Mutating a minibinder against a Trinickia dinghuensis BON domain-containing protein

The target was a BON domain-containing protein from Trinickia dinghuensis, modelled with this sequence: MEWRAAMKSDAQLKQEVEDELKWAEGVPSEAIKVRVDRGCVTLTGEVDWGSQRYTAELVASRTLGVIGVMNQIAVKRDADPTLIAEQITAALKHHALDDARKLQIEVKDGVVTLRGQVSSLEEKRAVHGVACASFGVRQVVDLTTVS

Its binding site ran from W49, G50 and S51, past a charged loop (R77 to D80) and a helix bearing L83, E86 and Q87, to a loop containing F135. The binder was a helical minibinder of 82 residues, which started as: MPYFEDLSEEEAREVLEKAKAELRSELKSGEPDFSISEEFKRALRTDRGLRREFNRLYKILGNKSDVEYALYYLWKEAKRRR

This is the structural model for those sequences.
Amino acid sequence: MEWRAAMKSDAQLKQEVEDELKWAEGVPSEAIKVRVDRGCVTLTGEVDWGSQRYTAELVASRTLGVIGVMNQIAVKRDADPTLIAEQITAALKHHALDDARKLQIEVKDGVVTLRGQVSSLEEKRAVHGVACASFGVRQVVDLTTVS
Amino acid sequence: MPYFEDLSEEEAREVLEKAKAELRSELKSGEPDFSISEEFKRALRTDRGLRREFNRLYKILGNKSDVEYALYYLWKEAKRRR
Repeated sequence: MEWRAAMKSDAQLKQEVEDELKWAEGVPSEAIKVRVDRGCVTLTGEVDWGSQRYTAELVASRTLGVIGVMNQIAVKRDADPTLIAEQITAALKHHALDDARKLQIEVKDGVVTLRGQVSSLEEKRAVHGVACASFGVRQVVDLTTVS
Repeated sequence: MPYFEDLSEEEAREVLEKAKAELRSELKSGEPDFSISEEFKRALRTDRGLRREFNRLYKILGNKSDVEYALYYLWKEAKRRR
């Protein structure tokens, strides 16, 4: 019965998973927290890339004595608001909806907030549609008013 | 049909940086090609193969915005080669 000879405490498993994460190439081990409960590993924290999240899970799952992994690592949102705002401005100009002096475009974490004035409900829908269709846009909050 | 060779994590990140750099250059020097970008958006809504590639890149990049930039770049390259 060889399984009895290889039993590890949760504290030992935690340390081994942490060590394996530290030594895995490209994994930001300092950003990842490890918890172990009866051989089940829970990973939390934030990483920059989806591949880092998946590599961390793979490393934990391969550690001898780990019977399950719950991956709760989050991937940070893209913080490139200038590029998204410039894209939307260019797209509005292309569609002849460019009243940029009357529109304010704010971007945070892929969420676009539109403020200012449009001339009709039809124009309001067109402006919203252009913003929604632009690259990098996750959500549009349309606070424009018809005047 | 867009189907791309398997990209390593490093290759996917390089494609992303190239995609963003190209877009920034287009925005600075003039109007981007909106007919091509609209075609890409339509293809992404209707083409299961392209959505499958979206999901593959999402596994690596973990951010939908980044995937759109990278996939658009790759899709354009594939289109030029046809």

All structures and binding effects here were computed, not measured. Each variant was made from, and compared with, the best design up to that point, called the parent sequence.

1. Against the starting design, L23M, I60M and S65G together likely won on binding. In helix 1, M23 kept leucine's contacts with target L83 and Q87 and also reached F135. M60 retained the backbone hydrogen bonds from helix 3 to target G50 and S51, while G65 gave up a hydrogen bond to target G136. The extra nonpolar contact may have helped, though no mutation was tested alone. This variant became the parent sequence.

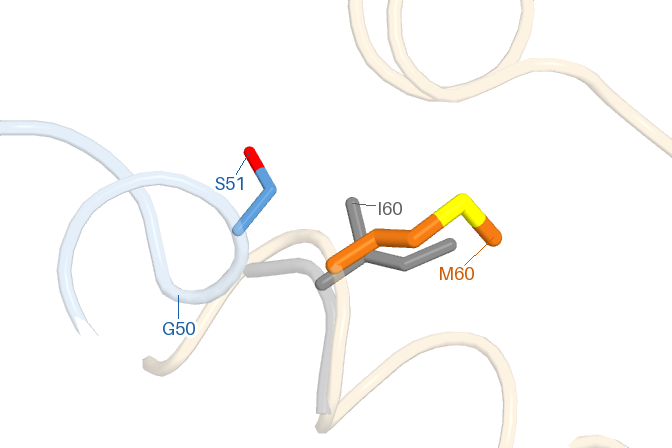
I60M beside target G50 and S51, with the old side chain gray, the new one orange and target residues blue. Here and below, any dashes link polar atoms that lie close in one sampled model; the description keeps to bonds found in a majority of the models.

2. In the computational screen, R13E with L27V was predicted to weaken binding greatly. R13 had rested on target W49 and hydrogen-bonded to S51, whereas glutamate only grazed them, and neighbouring hydrogen bonds to target G50 and S51 also disappeared. V27 still met target E86 and Q87, making the charge reversal the likelier cause.

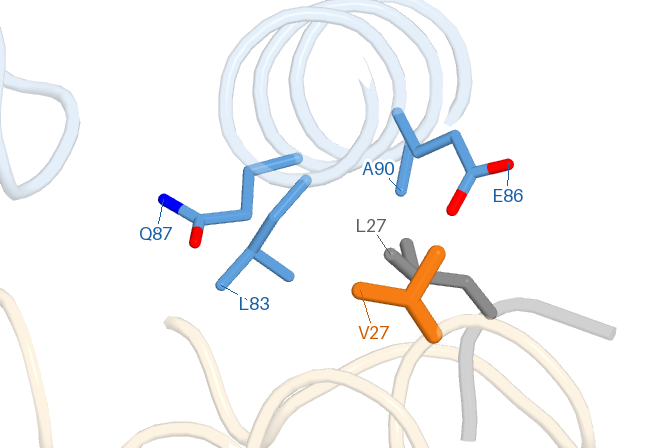
L27V with target L83, E86, Q87 and A90.

3. Bearing K28R, K59R and D66E, the binder was expected to bind much less strongly. R28 and E66 formed new salt bridges with target E86 and R77, respectively. However, binder R13, R59 and M60 lost hydrogen bonds to target S51, and R13 lay near the similarly positive target R77. Disruption at this end of the site may have outweighed the new charge pairs.

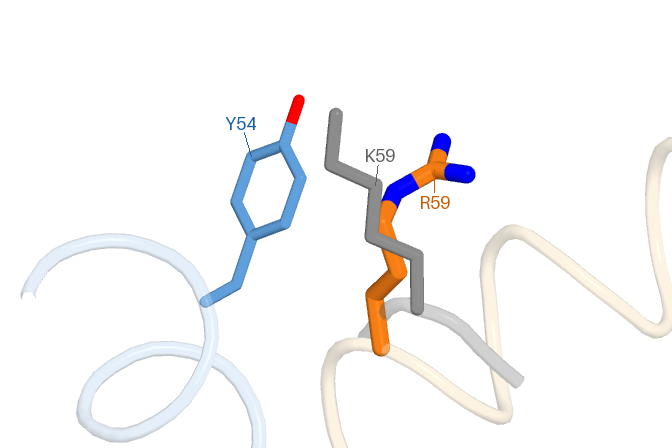
K59R next to target Y54.

4. In the R13K, K28R, P32Y and K59R variant, the modelled interaction was strengthened. K13 stayed on target W49, though without arginine's hydrogen bond to S51, and the loop residue Y32 just brushed target F135. Binder R28 and R24 both paired with the acidic target E86, and this time R59 kept its backbone bond to target S51. K28R and K59R were thus acceptable in different company, and all four mutations were carried forward.

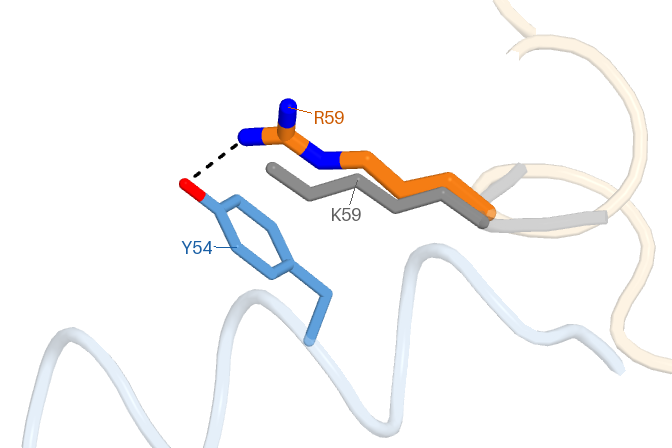
K59R alongside target Y54.

5. The binder bearing E9D, F34Y, F40K and Y72R was predicted to underperform the parent sequence. The shorter D9 lost the hydrogen bond to target S51, while Y34 gained one to the backbone of target A90. R72 still touched target F135, but K40 and its neighbour K41 no longer did. Poorer cover for that aromatic ring was one plausible cause.

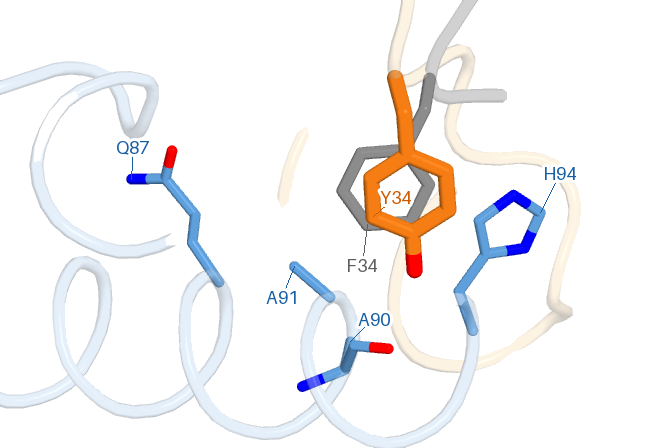
F34Y among target Q87, A90, A91 and H94.

6. The Y58K and D66N variant was predicted to associate far less readily than the parent sequence. Y58 had only skimmed target R53, and D66 had sat near the like-charged target D78. Lysine might have repelled that arginine, but the variant could not be placed reliably on the target, so contacts offered no explanation.

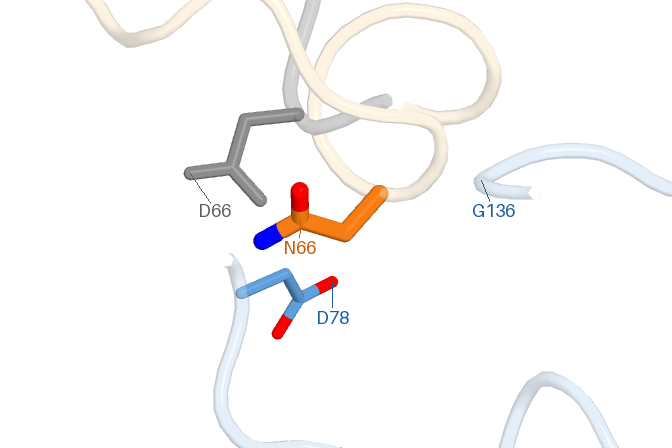
D66N near target D78 and G136, with the variant overlaid on the parent's pose.

7. Against the parent sequence, L27I, R28M and R59M likely tied on binding. I27 lay against target E86 and Q87 as leucine had, and M59 kept both the backbone bond to target S51 and the contact with Y54. M28 gave up the salt bridge to target E86, suggesting that this charge pair was dispensable here. The parent sequence was retained.

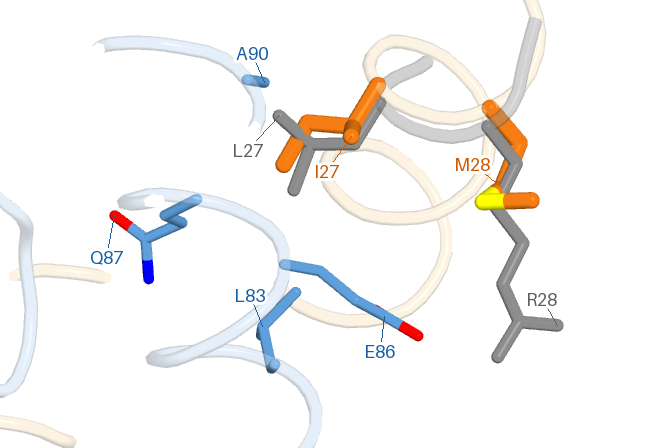
L27I and R28M with target L83, E86, Q87 and A90.

8. E53L with D66E was predicted to strengthen binding. Position 53, in helix 3, made no lasting target contact before or after. The longer E66, in helix 4, traded an unfavourable approach to target D78 for a salt bridge with R77, whose backbone also gained a hydrogen bond from binder N63. Better charge matching may have contributed, although D66E had also been part of the unfavourable variant 3. Both mutations entered the parent sequence.

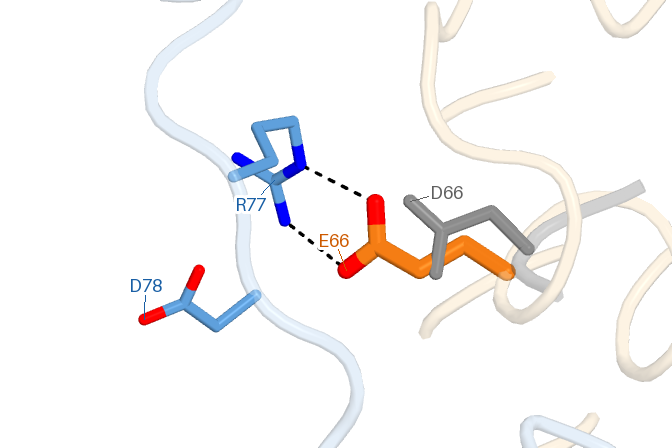
D66E beside target R77 and D78.

9. With L27T alone, the binder was expected to bind much less strongly. Threonine lost leucine's contacts with target E86 and Q87, the binder shifted, and its S37 and E68 left target F135. A small polar side chain apparently could not replace leucine's nonpolar bulk against the target helix.

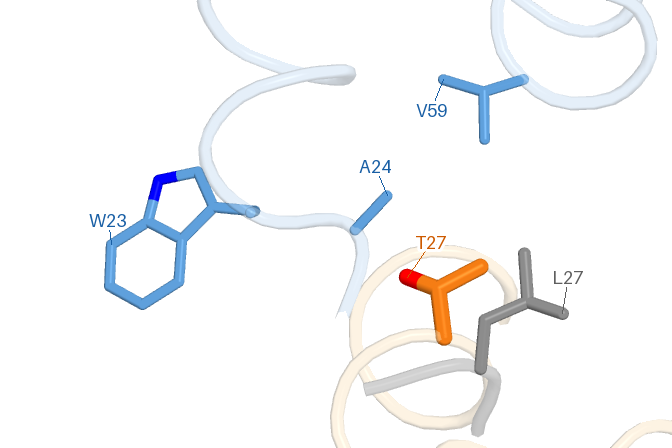
L27T with target W23, A24 and V59, the parent binder being overlaid on the variant's pose.

10. In the L27I, F40R and Y72F variant, the computed interaction was greatly weakened. I27 touched target Q87 but no longer E86. R40 and F72 both met target F135, and R40 took a hydrogen bond to the A133 backbone while binder K41 lost its own. Binder S37 and K41 also left that ring, although I36 reached it. Since L27I had been tolerated in variant 7, the changes around target F135 were the stronger suspects.

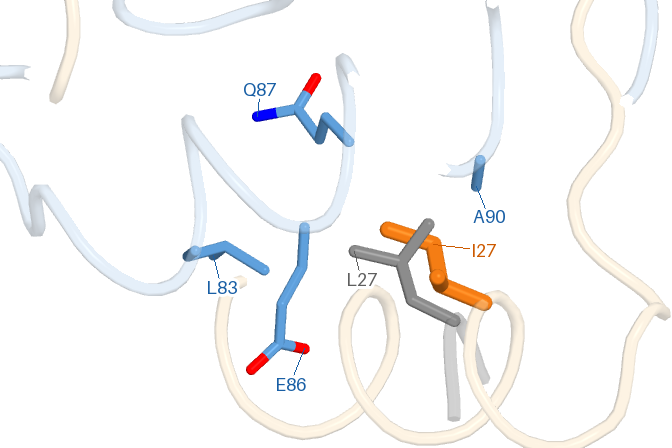
L27I facing target L83, E86, Q87 and A90.

11. The binder bearing M60F was predicted to underperform the parent sequence by a wide margin. The backbone hydrogen bonds from position 60 to target G50 and S51 vanished, and the binder moved to a different pose. Isoleucine and methionine had both supported those bonds, so the rigid ring probably hindered the close approach of the two backbones.

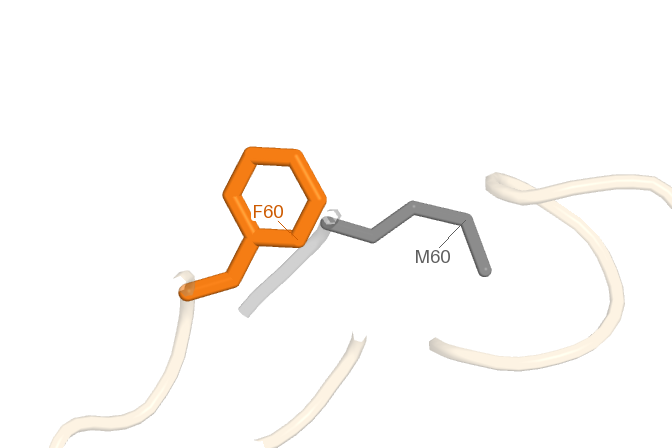
M60F, with the parent binder overlaid on the variant's pose and no target residue near enough to draw.

12. The F34I variant was predicted to associate less readily than the parent sequence. From the loop after helix 1, phenylalanine had covered target A90, A91 and H94, but isoleucine reached only A91 and H94. A broad, flat ring seemed to suit this patch better than a smaller branched chain.

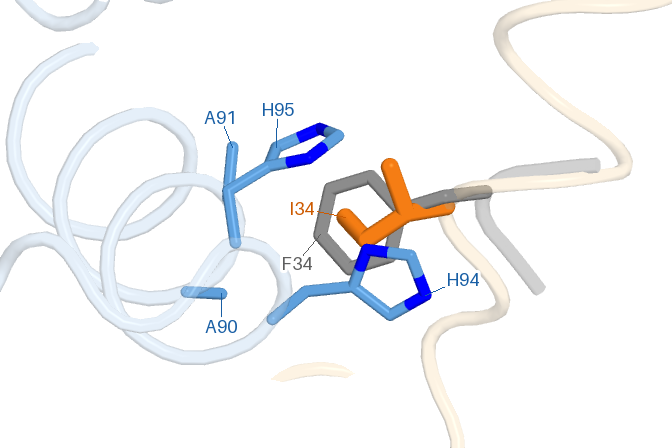
F34I with target A90, A91, H94 and H95.

13. M23I, M60F, L61Y and G65Y together likely lost heavily on binding. In the parent sequence, M23 had bridged target L83, Q87 and F135, M60 and L61 had bonded to the target backbone at G50, and G65 had lain just beside target G136. No dependable complex emerged for the variant. M60F had been damaging alone, so the other mutations could not be judged.

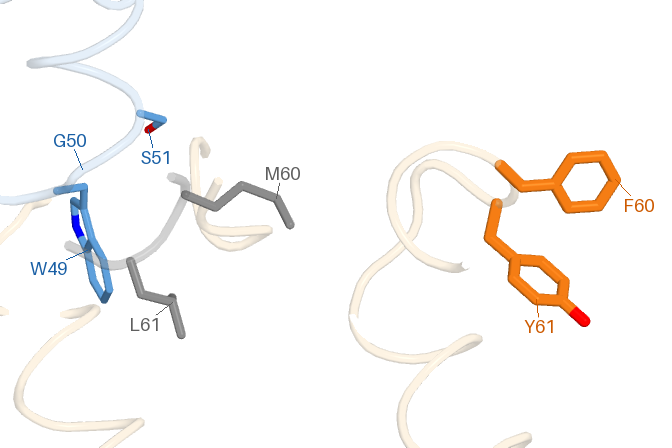
M60F and L61Y near target W49, G50 and S51, with the variant overlaid on the parent's pose.

14. M60I with E66D was predicted to leave binding about unchanged. Both mutations restored starting residues. I60 kept the backbone bonds to target G50 and S51, while D66 lost the salt bridge to target R77 and again sat near D78. This cast doubt on that bridge as the source of the gain in variant 8. The parent sequence kept M60 and E66.

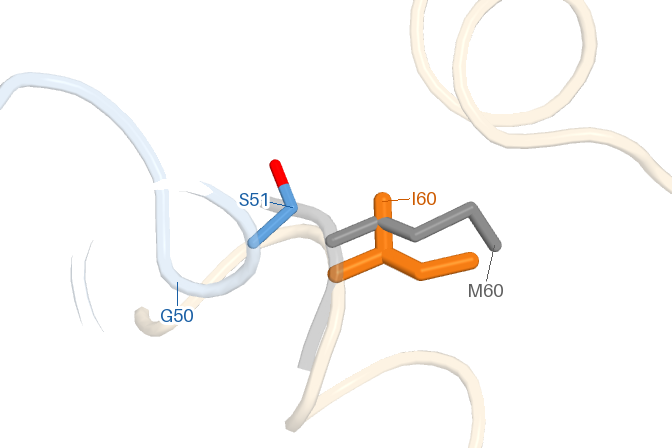
M60I beside target G50 and S51.

15. Bearing K41M, Y58F and G62D, the binder was expected to bind far less strongly. M41 still touched target F135 but could not hydrogen-bond to the A133 backbone, and F58 lacked the hydroxyl that had bonded to target R53. D62 put a charge in a loop where glycine had lain close to target G50, R53 and V75. The binder shifted, losing contacts with target W49, S51 and L83, and any of the three mutations could have been responsible.

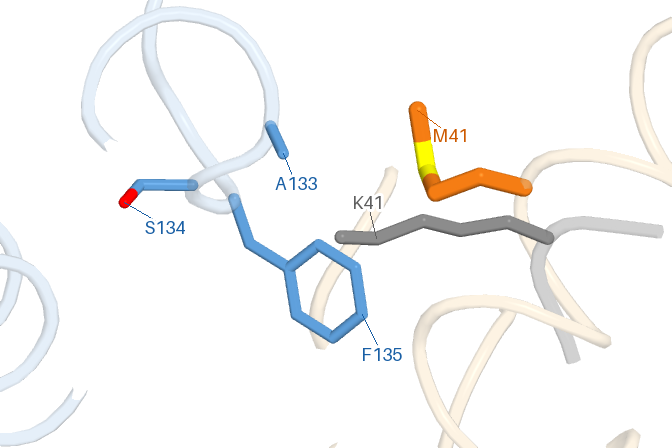
K41M with target A133, S134 and F135.

16. In the F40M variant, the modelled interaction was strengthened. Methionine, in helix 2, lay against target F135 as phenylalanine had. Binder K41 lost its contacts with target A133 and F135, but K20 moved away from the like-charged target R77 to form a salt bridge with D80, and R24 settled against target E86. The flexible side chain may have let helix 1 seat better. F40M joined the parent sequence.

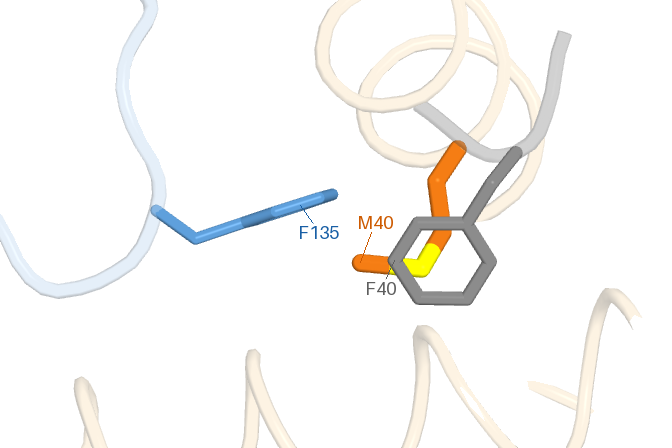
F40M next to target F135.

17. The binder bearing E68K was predicted to underperform the parent sequence severely. Lysine still touched target F135 but lost glutamate's hydrogen bond to the G136 backbone, probably because it cannot accept a bond from a backbone amide. The salt bridge between binder K20 and target D80 also broke, and new hydrogen bonds from binder L61 and Y69 did not compensate.

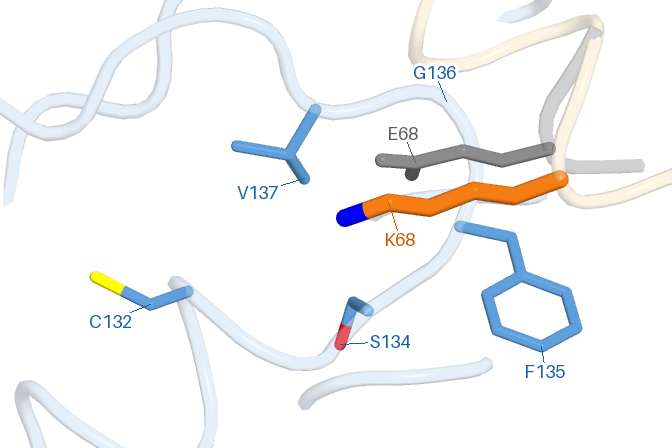
E68K with target C132, S134, F135, G136 and V137.

18. The I36F, M40L, N63Y and E68Y variant was predicted to associate much less readily than the parent sequence. F36 left target F135, and L40 scarcely reached it. Y63 moved from target R77 and D78 to A79 and R138 and bonded to the G136 backbone, while Y68 lost its own bond there. Looser packing around target F135 and the missing glutamate were both plausible causes.

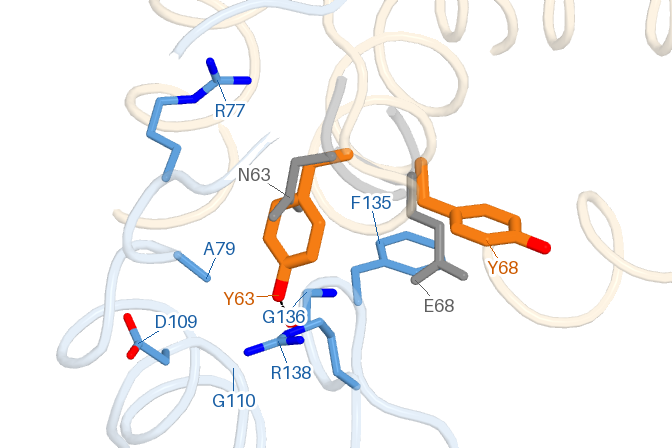
N63Y and E68Y with target R77, A79, F135, G136 and R138.

19. Against the parent sequence, R28Y, Y32R and E66M likely lost badly on binding. R28 and E66 had formed salt bridges with target E86 and R77, and Y32 had lightly touched target Q87 and F135. The variant's position on the target was too uncertain to interpret. Each bridge had been given up separately in a tied variant, so their removal was not a clear explanation.

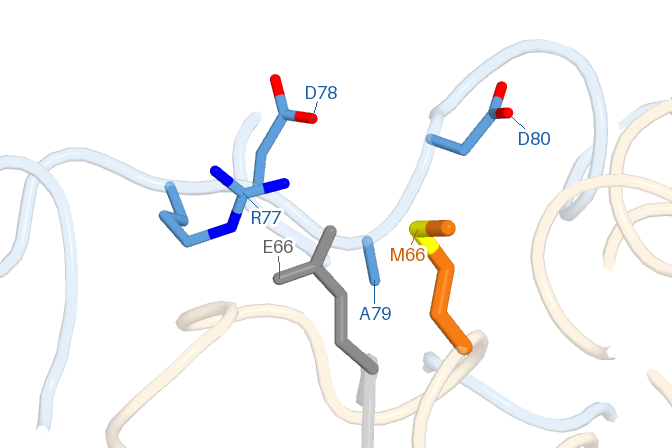
E66M near target R77, D78, A79 and D80, with the variant overlaid on the parent's pose.

The best design overall was variant 16, which carried R13K, L23M, K28R, P32Y, F40M, E53L, K59R, I60M, S65G and D66E. It was predicted to bind far better than the starting design, through a confidently modelled interface. Its sequence was: MPYFEDLSEEEAKEVLEKAKAEMRSELRSGEYDFSISEEMKRALRTDRGLRRLFNRLYRMLGNKGEVEYALYYLWKEAKRRR

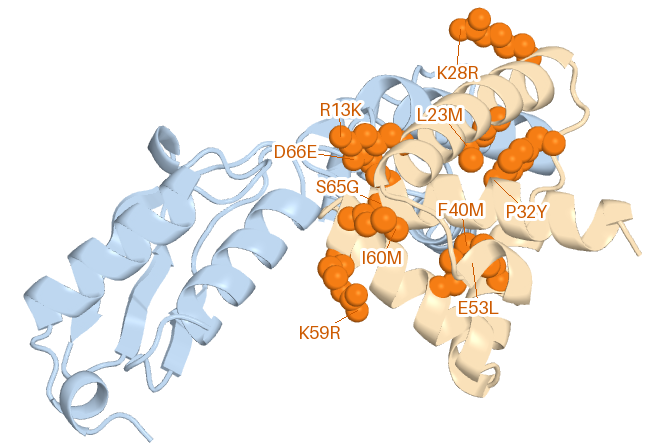
The whole final complex, with the target pale blue, the binder pale orange and side chains that differ from the start as orange spheres.

The predictions favoured a binder that surrounded target F135 with M23, I36, S37, M40, Y69 and Y72, with methionine preferred over phenylalanine at position 40. Along the target helix, they favoured leucine at binder position 27, where isoleucine was tolerated in one combination, and phenylalanine at 34. At the other end of the site, methionine or isoleucine at binder position 60 supported backbone pairing with target G50 and S51, while K13, L16 and L61 covered target W49.

Among polar contacts, the clearest preference was for binder E68 bonding to the target G136 backbone. Binder K20 and R24 complemented target D80 and E86, whereas the salt bridges from binder positions 28 and 66 appeared individually optional. The binder mutations that the predictions most clearly disfavoured, each tested alone, were threonine at 27, isoleucine at 34, phenylalanine at 60 and lysine at 68. An acid at 13 or a positive charge at 40 also looked risky, although these were tried only alongside other mutations.